Scientist: The target is cingulin, with this sequence: MALIDIIEKQLADTQRKISDLDDAYHHSCCQFEEKLDDLSVRKNKIINMLQETYDAVEYDLRYSNDSSDMMTLNRILDSYHDDLEQAYHKEYYALSAQEEEYRANYIRQRSEHELTFEELQREKKRELMK

The starting minibinder has this sequence: SKIKATKIVGQAAINAFKNKSISEELADKALEFSRILNKADEVRMELIEETDDSEIYDVYAKKDGKYYRARLEKDKETDRYVPLSVEEIESP

In silico complex, binder last:
Amino acid sequence: MALIDIIEKQLADTQRKISDLDDAYHHSCCQFEEKLDDLSVRKNKIINMLQETYDAVEYDLRYSNDSSDMMTLNRILDSYHDDLEQAYHKEYYALSAQEEEYRANYIRQRSEHELTFEELQREKKRELMK
Amino acid sequence: SKIKATKIVGQAAINAFKNKSISEELADKALEFSRILNKADEVRMELIEETDDSEIYDVYAKKDGKYYRARLEKDKETDRYVPLSVEEIESP
Repeated sequence: MALIDIIEKQLADTQRKISDLDDAYHHSCCQFEEKLDDLSVRKNKIINMLQETYDAVEYDLRYSNDSSDMMTLNRILDSYHDDLEQAYHKEYYALSAQEEEYRANYIRQRSEHELTFEELQREKKRELMK
Repeated sequence: SKIKATKIVGQAAINAFKNKSISEELADKALEFSRILNKADEVRMELIEETDDSEIYDVYAKKDGKYYRARLEKDKETDRYVPLSVEEIESP
């Protein structure tokens, strides 16, 4: 097998590694987007439940002379909303941190393969000049 | 009362969202039960079991001729409720 044929095989293998890495990264991005969408959907379902709870209790209390029950309800539902927002942000940042780490690793590995590819191209050029 | 049950089940649904040890399926069921409870025809809550650390409650709801049960655990130190199960039942 000629040396040029070996170099050509190594170029093809390196390009395949880059392609595989790109595909894996695309899949990771899609999974991350799906997880964020699911998180948002779940948060919105809870927000809707809190609004329905407020409306149902307010309707039941409409004919009451005791406004302190309404103030207590508002305080409790505000507390629940704050708890939900904190939980949402905590999970959002955890998912984002995981994806940022994946992306940093992807960029690093891709750059390594690109440098290998460039070096092999220079080696090929030198061999062809003989 | 309906108001008390509504507050407790709503808290349990939020706690299920926050707690990774509770399955997504159970968390979704608890949320659905809270929405059912808001428009329920009949609501009843009873203490099933008490230990040094916890209390176990059943919340029953009737809506549109169907019957539902949520089982909740209260942590006595934190006063926080979490769902244990949510089921449609045939009748009380």

How does it sit on the target?

Colleague: It has no reliably predicted position. All the structures and outcomes here are computed rather than measured, and real binding may differ. Each candidate makes one substitution in the parent sequence, meaning the best binder so far, and is compared with it.

Scientist: What would you expect with phenylalanine in place of Ile14?

Colleague: Expect weaker binding, likely. This puts a bulkier, aromatic side chain in the binder's first helix. Neither version has a dependable placement, so contacts cannot explain the decline. Ile14 stays.

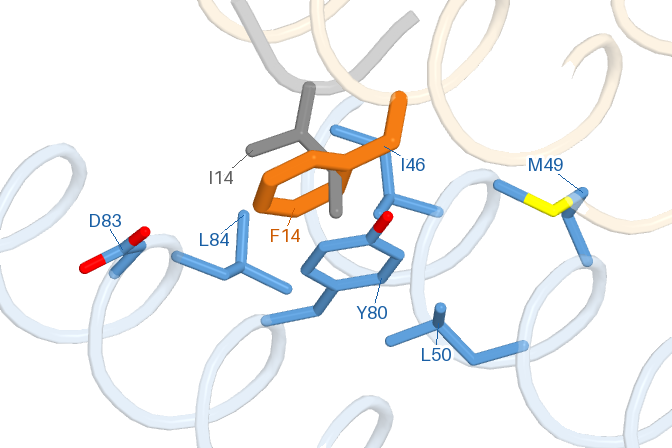
Phenylalanine (orange) in place of Ile14 (gray), with target residues in blue, including Ile46, Tyr80 and Leu84. Each close-up shows one of several predicted models, with close polar atoms joined by dashes; the text goes by what most predictions agree on, which may be fewer bonds.

Scientist: Could asparagine in place of Gly10 weaken the interaction?

Colleague: Unlikely; it is predicted to strengthen it greatly. The binder now takes a definite position, with Asn10 in its first helix lying against the target's Met49, Thr53 and Tyr80 and hydrogen bonding to Thr53. Glycine has no side chain to offer, so this plausibly supplies an anchor. Asn10 enters the parent sequence.

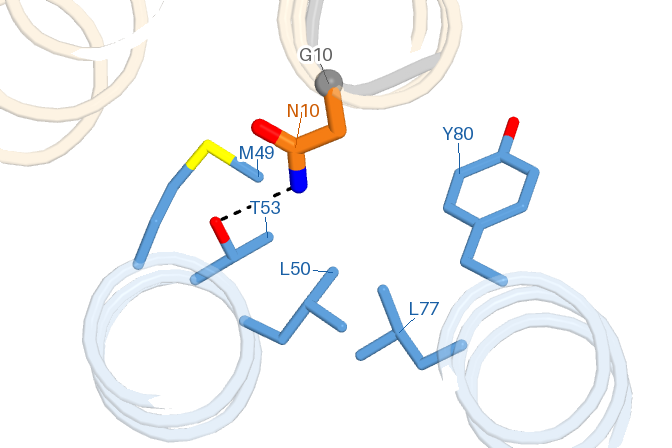
Asparagine in place of Gly10, with target Met49, Thr53 and Tyr80.

Scientist: Does isoleucine in place of Gln11 render the binder less effective?

Colleague: Yes, far less effective in the prediction. Gln11, in the first helix, rests on the target's Tyr80, and with isoleucine the binder's placement becomes uncertain again. A shorter, branched side chain may fit that ring poorly, though no dependable structure shows it. Gln11 is kept.

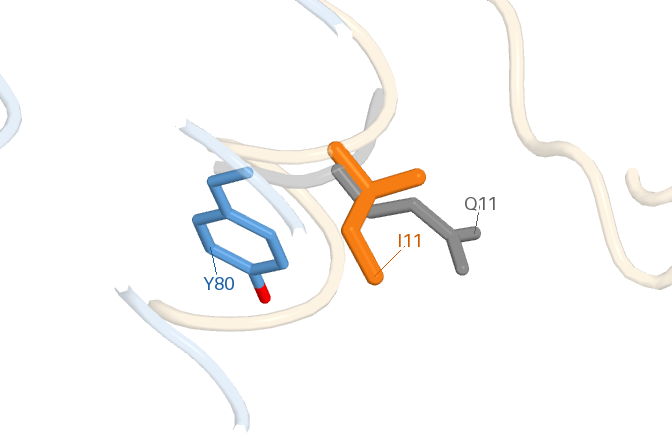
Isoleucine in place of Gln11, with target Tyr80.

Scientist: Does glycine in place of Lys20 weaken the interaction?

Colleague: No, the modelled interaction is essentially unaffected. This loop lysine only grazes the target's Glu91, and glycine makes no lasting contact. Elsewhere, binder Asp28 gains a salt bridge to target Lys45, while binder Phe17 leaves target Ala87. The parent sequence stands.

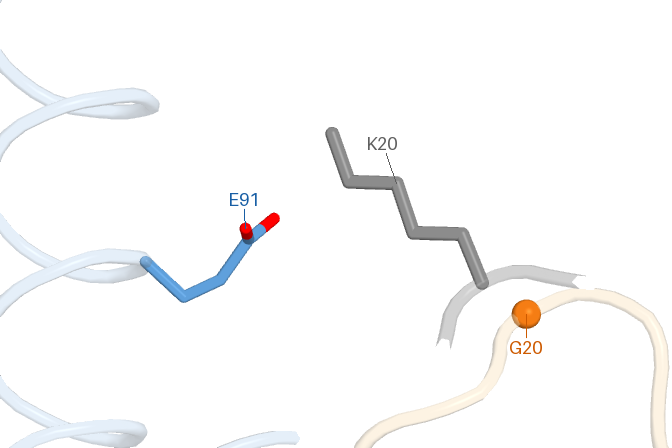
Glycine in place of Lys20, with target Glu91.

Scientist: Is binding gained or reduced with phenylalanine in place of Ala27?

Colleague: Gained, by a large predicted margin. Alanine, in the second helix, has no steady partner, whereas the ring reaches the target's Arg42, Lys45 and Ile46. Arginine and lysine have long hydrocarbon stems, which probably suit an aromatic neighbour. Target Arg42 also gains a backbone hydrogen bond with binder Ala16 and a salt bridge with binder Glu24, although binder Thr6 and Asn38 lose contacts with target Thr53. Phe27 is carried forward.

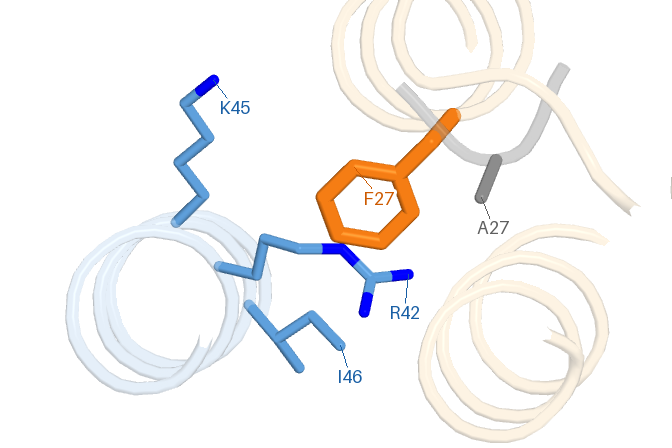
Phenylalanine in place of Ala27, with target Arg42, Lys45 and Ile46.

Scientist: What would you expect with leucine in place of Asn10?

Colleague: Expect weaker binding. Leucine is similar in size and touches the target's Leu50, Thr53 and Tyr80, but gives up Met49 and cannot form asparagine's hydrogen bond to Thr53. That bond seems valuable from this position, since binder Asn38 regains one to the same threonine without rescuing the candidate. Asn10 remains.

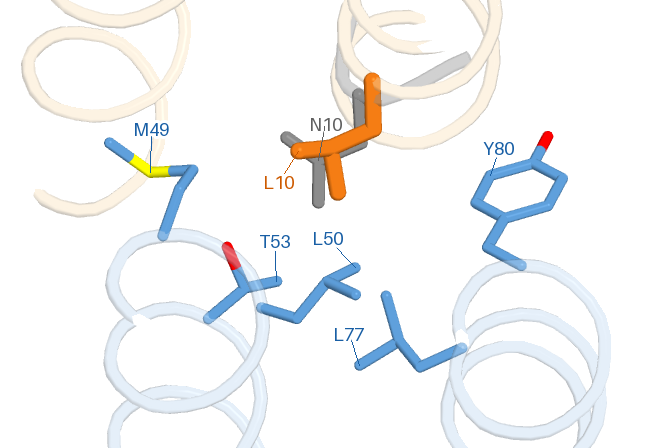
Leucine in place of Asn10, with target Leu50, Thr53 and Tyr80.

Scientist: Could valine in place of Phe27 weaken the interaction?

Colleague: Yes, it is predicted to weaken it severely. Valine holds none of the ring's contacts with the target's Arg42, Lys45 and Ile46, and binder Ala16 and Phe17 lose their backbone hydrogen bonds with that arginine. Being hydrophobic is apparently not enough without reach. Phe27 stays.

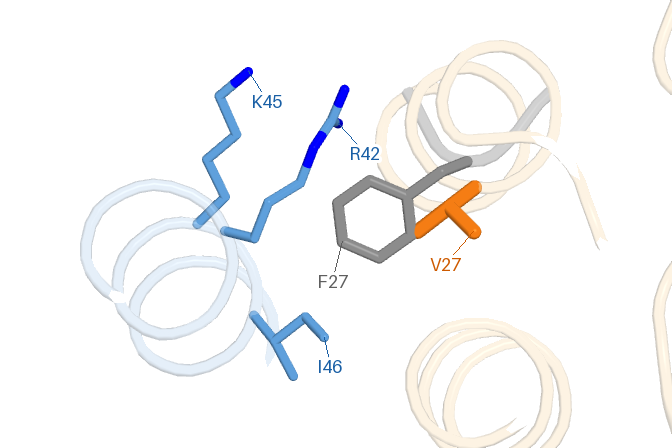
Valine in place of Phe27, with target Arg42, Lys45 and Ile46.

Scientist: Does valine in place of Ile3 make the binder less effective?

Colleague: No; it is computed to be about equally effective. Near the start of the first helix, valine still meets the target's Met70 and Leu73, losing only Asp69. Isoleucine's extra carbon appears dispensable, but the parent sequence is unchanged.

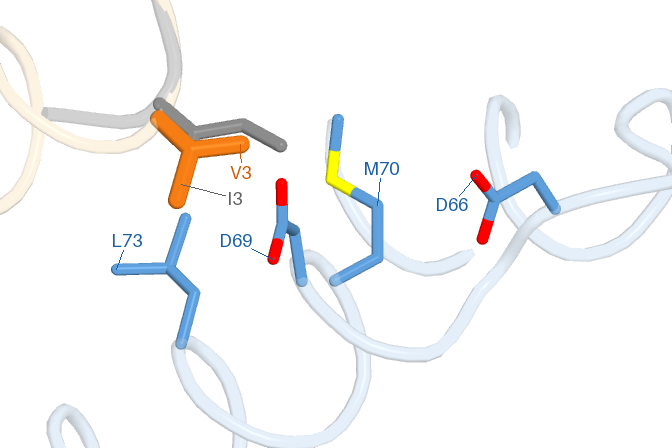
Valine in place of Ile3, with target Asp69, Met70 and Leu73.

Scientist: Does tyrosine in place of Ile14 weaken the interaction?

Colleague: Yes, the modelled interaction weakens sharply. Isoleucine nestles against the target's Ile46 and Tyr80. Tyrosine instead lies on target Asp83 and Leu84, hydrogen bonding to the Asp83 backbone, while binder Lys7 and Asn10 lose contacts with target Tyr80. Given the phenylalanine result, an aromatic ring may be too bulky here. Ile14 is retained.

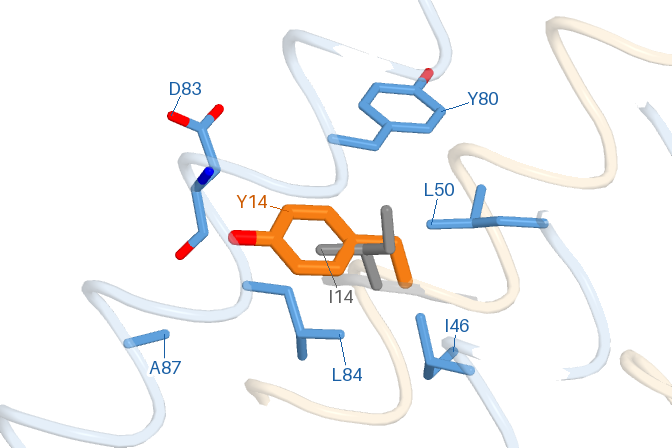
Tyrosine in place of Ile14, with target Ile46, Tyr80, Asp83 and Leu84.

Scientist: Is binding gained or reduced with leucine in place of Lys7?

Colleague: Gained, according to the prediction. This first-helix lysine touches the target's Ile76 and has a backbone hydrogen bond with target Tyr80, but forms no salt bridge. Leucine keeps both contacts and adds target Leu77, so a nonpolar side chain probably suits this greasy patch better. Binder Ile3, Thr6 and Asn10 also pick up target Val57, Thr53 and Leu50, respectively. Leu7 joins the parent sequence.

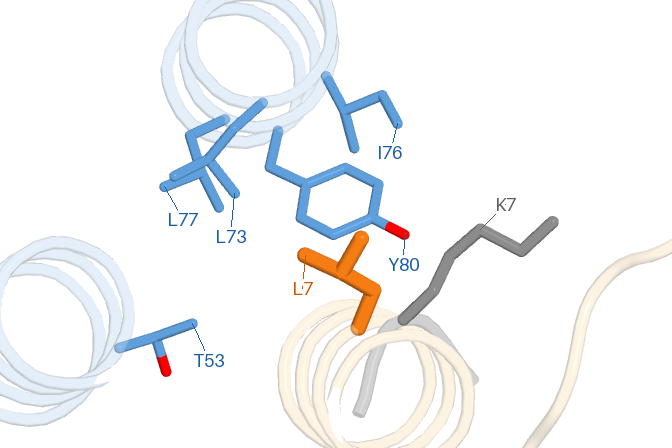
Leucine in place of Lys7, with target Ile76, Leu77 and Tyr80.

Scientist: What would you expect with aspartate in place of Asn38?

Colleague: Expect roughly unchanged binding. Either residue meets the target's Ala56 from the second helix. Aspartate adds a hydrogen bond to target Thr53 but brings its negative charge near target Glu52, and the effects may cancel. Asn38 stays.

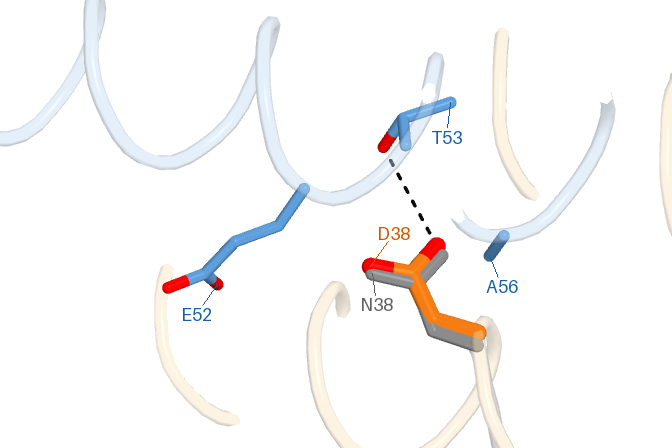
Aspartate in place of Asn38, with target Glu52, Thr53 and Ala56.

Scientist: Could tyrosine in place of Phe17 weaken the interaction?

Colleague: Unlikely; predicted binding stays similar. This first-helix ring sits among the target's Leu39, Arg42, Lys43, Ile46, Leu84, Ala87 and Tyr88. Tyrosine keeps all but Tyr88, and trades a backbone hydrogen bond with Arg42 for one to the Leu39 backbone. The pocket seems to accept either ring, and Phe17 remains.

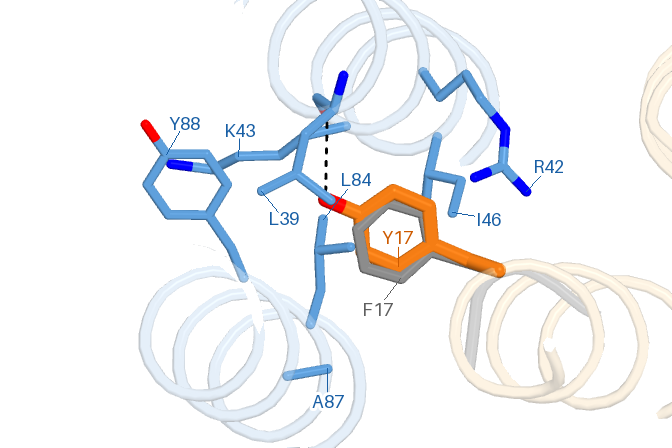
Tyrosine in place of Phe17, with target Leu39, Arg42, Leu84 and Tyr88.

Scientist: Does tyrosine in place of Asn10 render the binder less effective?

Colleague: Yes, it is expected to be less effective. Tyrosine touches more of the target, adding Ile46 and Leu77, but hydrogen bonds to the Ile46 backbone instead of Thr53. As with leucine, nonpolar contact apparently cannot replace asparagine's polar fit. Asn10 is kept.

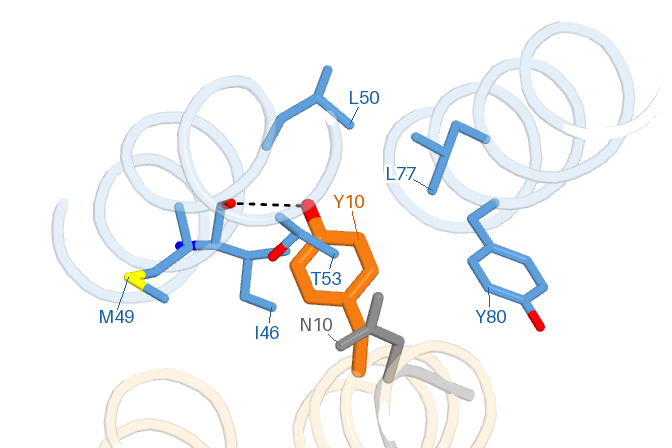
Tyrosine in place of Asn10, with target Ile46, Thr53 and Leu77.

Scientist: Does leucine in place of Ala16 weaken the interaction?

Colleague: No, the computed interaction hardly changes. Alanine, in the first helix, only brushes the target's Arg42, and leucine finds no consistent partner, suggesting a peripheral position. Binder Phe27 gains target Lys45 while binder Leu31 loses target Ile46. Ala16 stays.

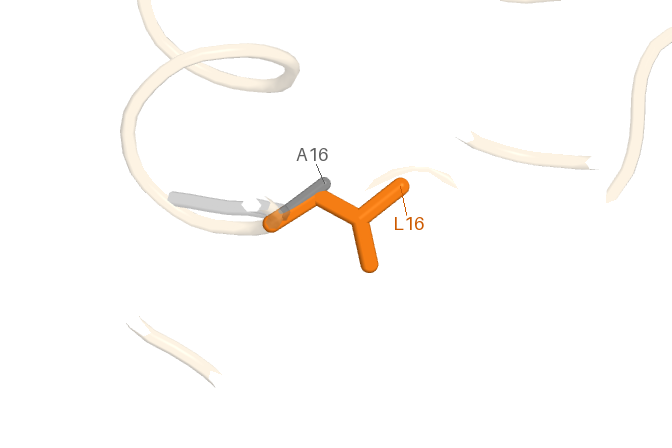
Leucine in place of Ala16, with no target residue near enough to draw.

Scientist: Is binding gained or reduced with histidine in place of Thr6?

Colleague: Neither; it is predicted to be about the same. Both rest on the target's Thr53 from the first helix. Histidine adds a hydrogen bond to it, as does binder Ser34, and the contacts do not explain why these bring no benefit. Thr6 remains.

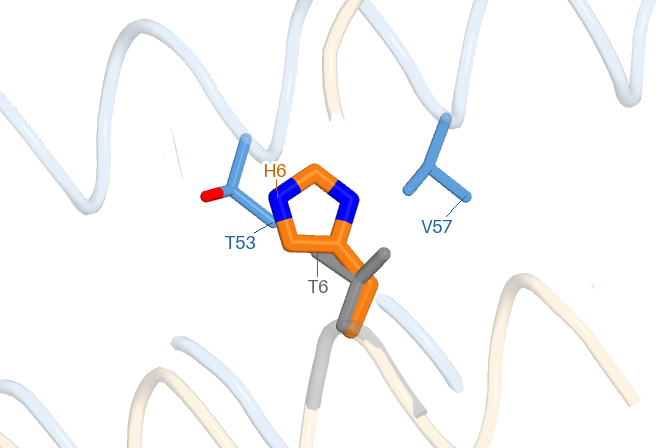
Histidine in place of Thr6, with target Thr53 and Val57.

Scientist: What would you expect with tyrosine in place of Lys18?

Colleague: Expect weaker binding, likely. Late in the first helix, lysine forms a salt bridge with the target's Asp83 and leans on its Ala87. Tyrosine preserves only the alanine contact, so the missing charge pair is the probable cost. Lys18 is retained.

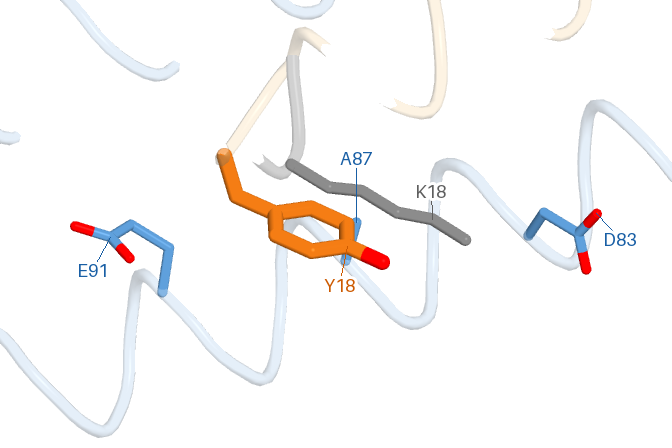
Tyrosine in place of Lys18, with target Asp83, Ala87 and Glu91.

Scientist: Could arginine in place of Lys2 weaken the interaction?

Colleague: Unlikely; it is expected to stay similar. Either positive side chain, at the start of the first helix, makes a salt bridge with the target's Asp60. The parent sequence keeps Lys2.

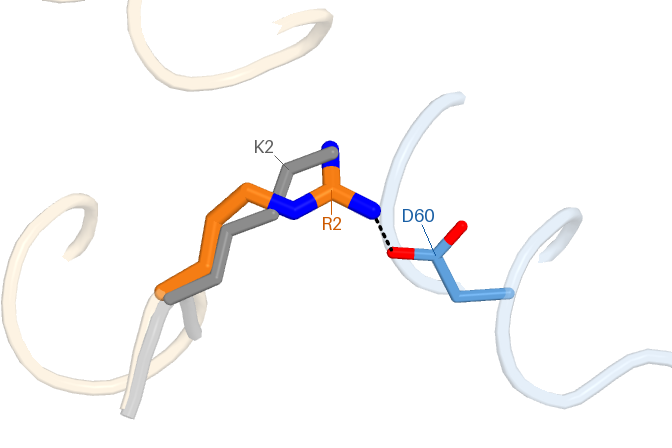
Arginine in place of Lys2, with target Asp60.

Scientist: Does aspartate in place of Arg35 make the binder less effective?

Colleague: No; about equally effective, as modelled. This second-helix arginine scarcely reaches the target's Glu52. Aspartate puts a like charge nearby, but water may screen the repulsion at such a marginal contact. Arg35 stays.

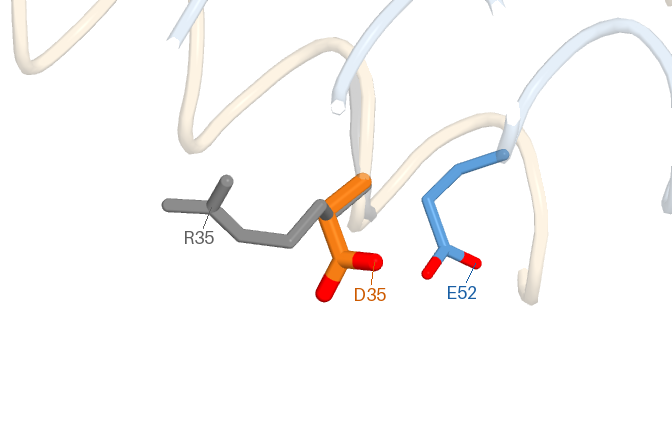
Aspartate in place of Arg35, with target Glu52.

Scientist: Does glutamate in place of Lys2 weaken the interaction?

Colleague: No, predicted binding is essentially unaffected, although the salt bridge to target Asp60 disappears and binder Thr6 leaves target Thr53. With lysine, arginine and glutamate faring alike, that bridge probably contributes little. The substitution is not carried forward.

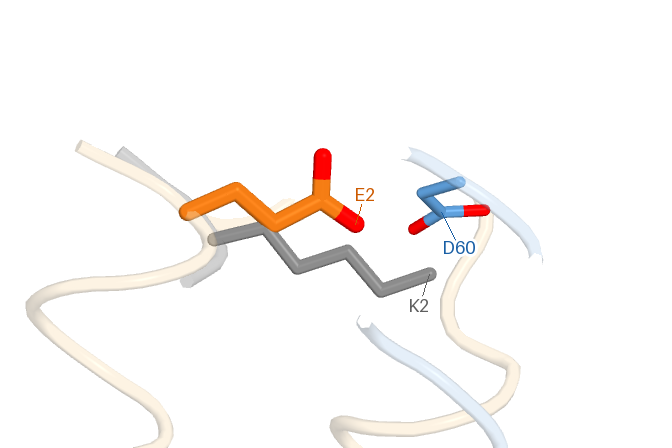
Glutamate in place of Lys2, with target Asp60.

Scientist: Which design is best overall?

Colleague: The one carrying Leu7, Asn10 and Phe27: SKIKATLIVNQAAINAFKNKSISEELFDKALEFSRILNKADEVRMELIEETDDSEIYDVYAKKDGKYYRARLEKDKETDRYVPLSVEEIESP

It is predicted to bind far better than the start, with its first two helices confidently placed against the target's helices.

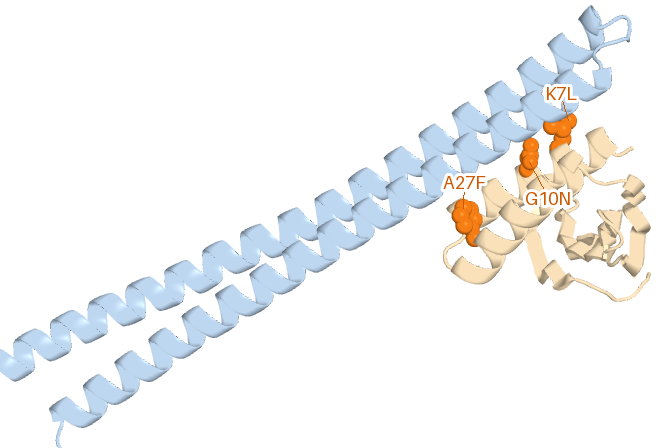
The final complex, with the target pale blue, the binder pale orange and the substituted Leu7, Asn10 and Phe27 side chains as orange spheres.

Scientist: What does this target want from a binder?

Colleague: The predictions favor a largely nonpolar face with a few well-placed polar groups. On the binder's first helix, that means leucine at 7 against target Ile76 and Leu77, isoleucine at 14 against target Ile46 and Tyr80, and phenylalanine or tyrosine at 17. The favored polar residues are asparagine at 10 for target Thr53, glutamine at 11 for target Tyr80, and lysine at 18 for target Asp83. On the second helix, phenylalanine at 27 has the reach for target Arg42 and Ile46.

They argue against small side chains at binder position 27, aromatic rings at 14, isoleucine at 11, tyrosine at 18, and glycine, leucine or tyrosine at 10. Positions 2, 3, 6, 16, 20, 35 and 38 tolerate the substitutions tried, so an added hydrogen bond or a lost salt bridge appears to matter only in the right place.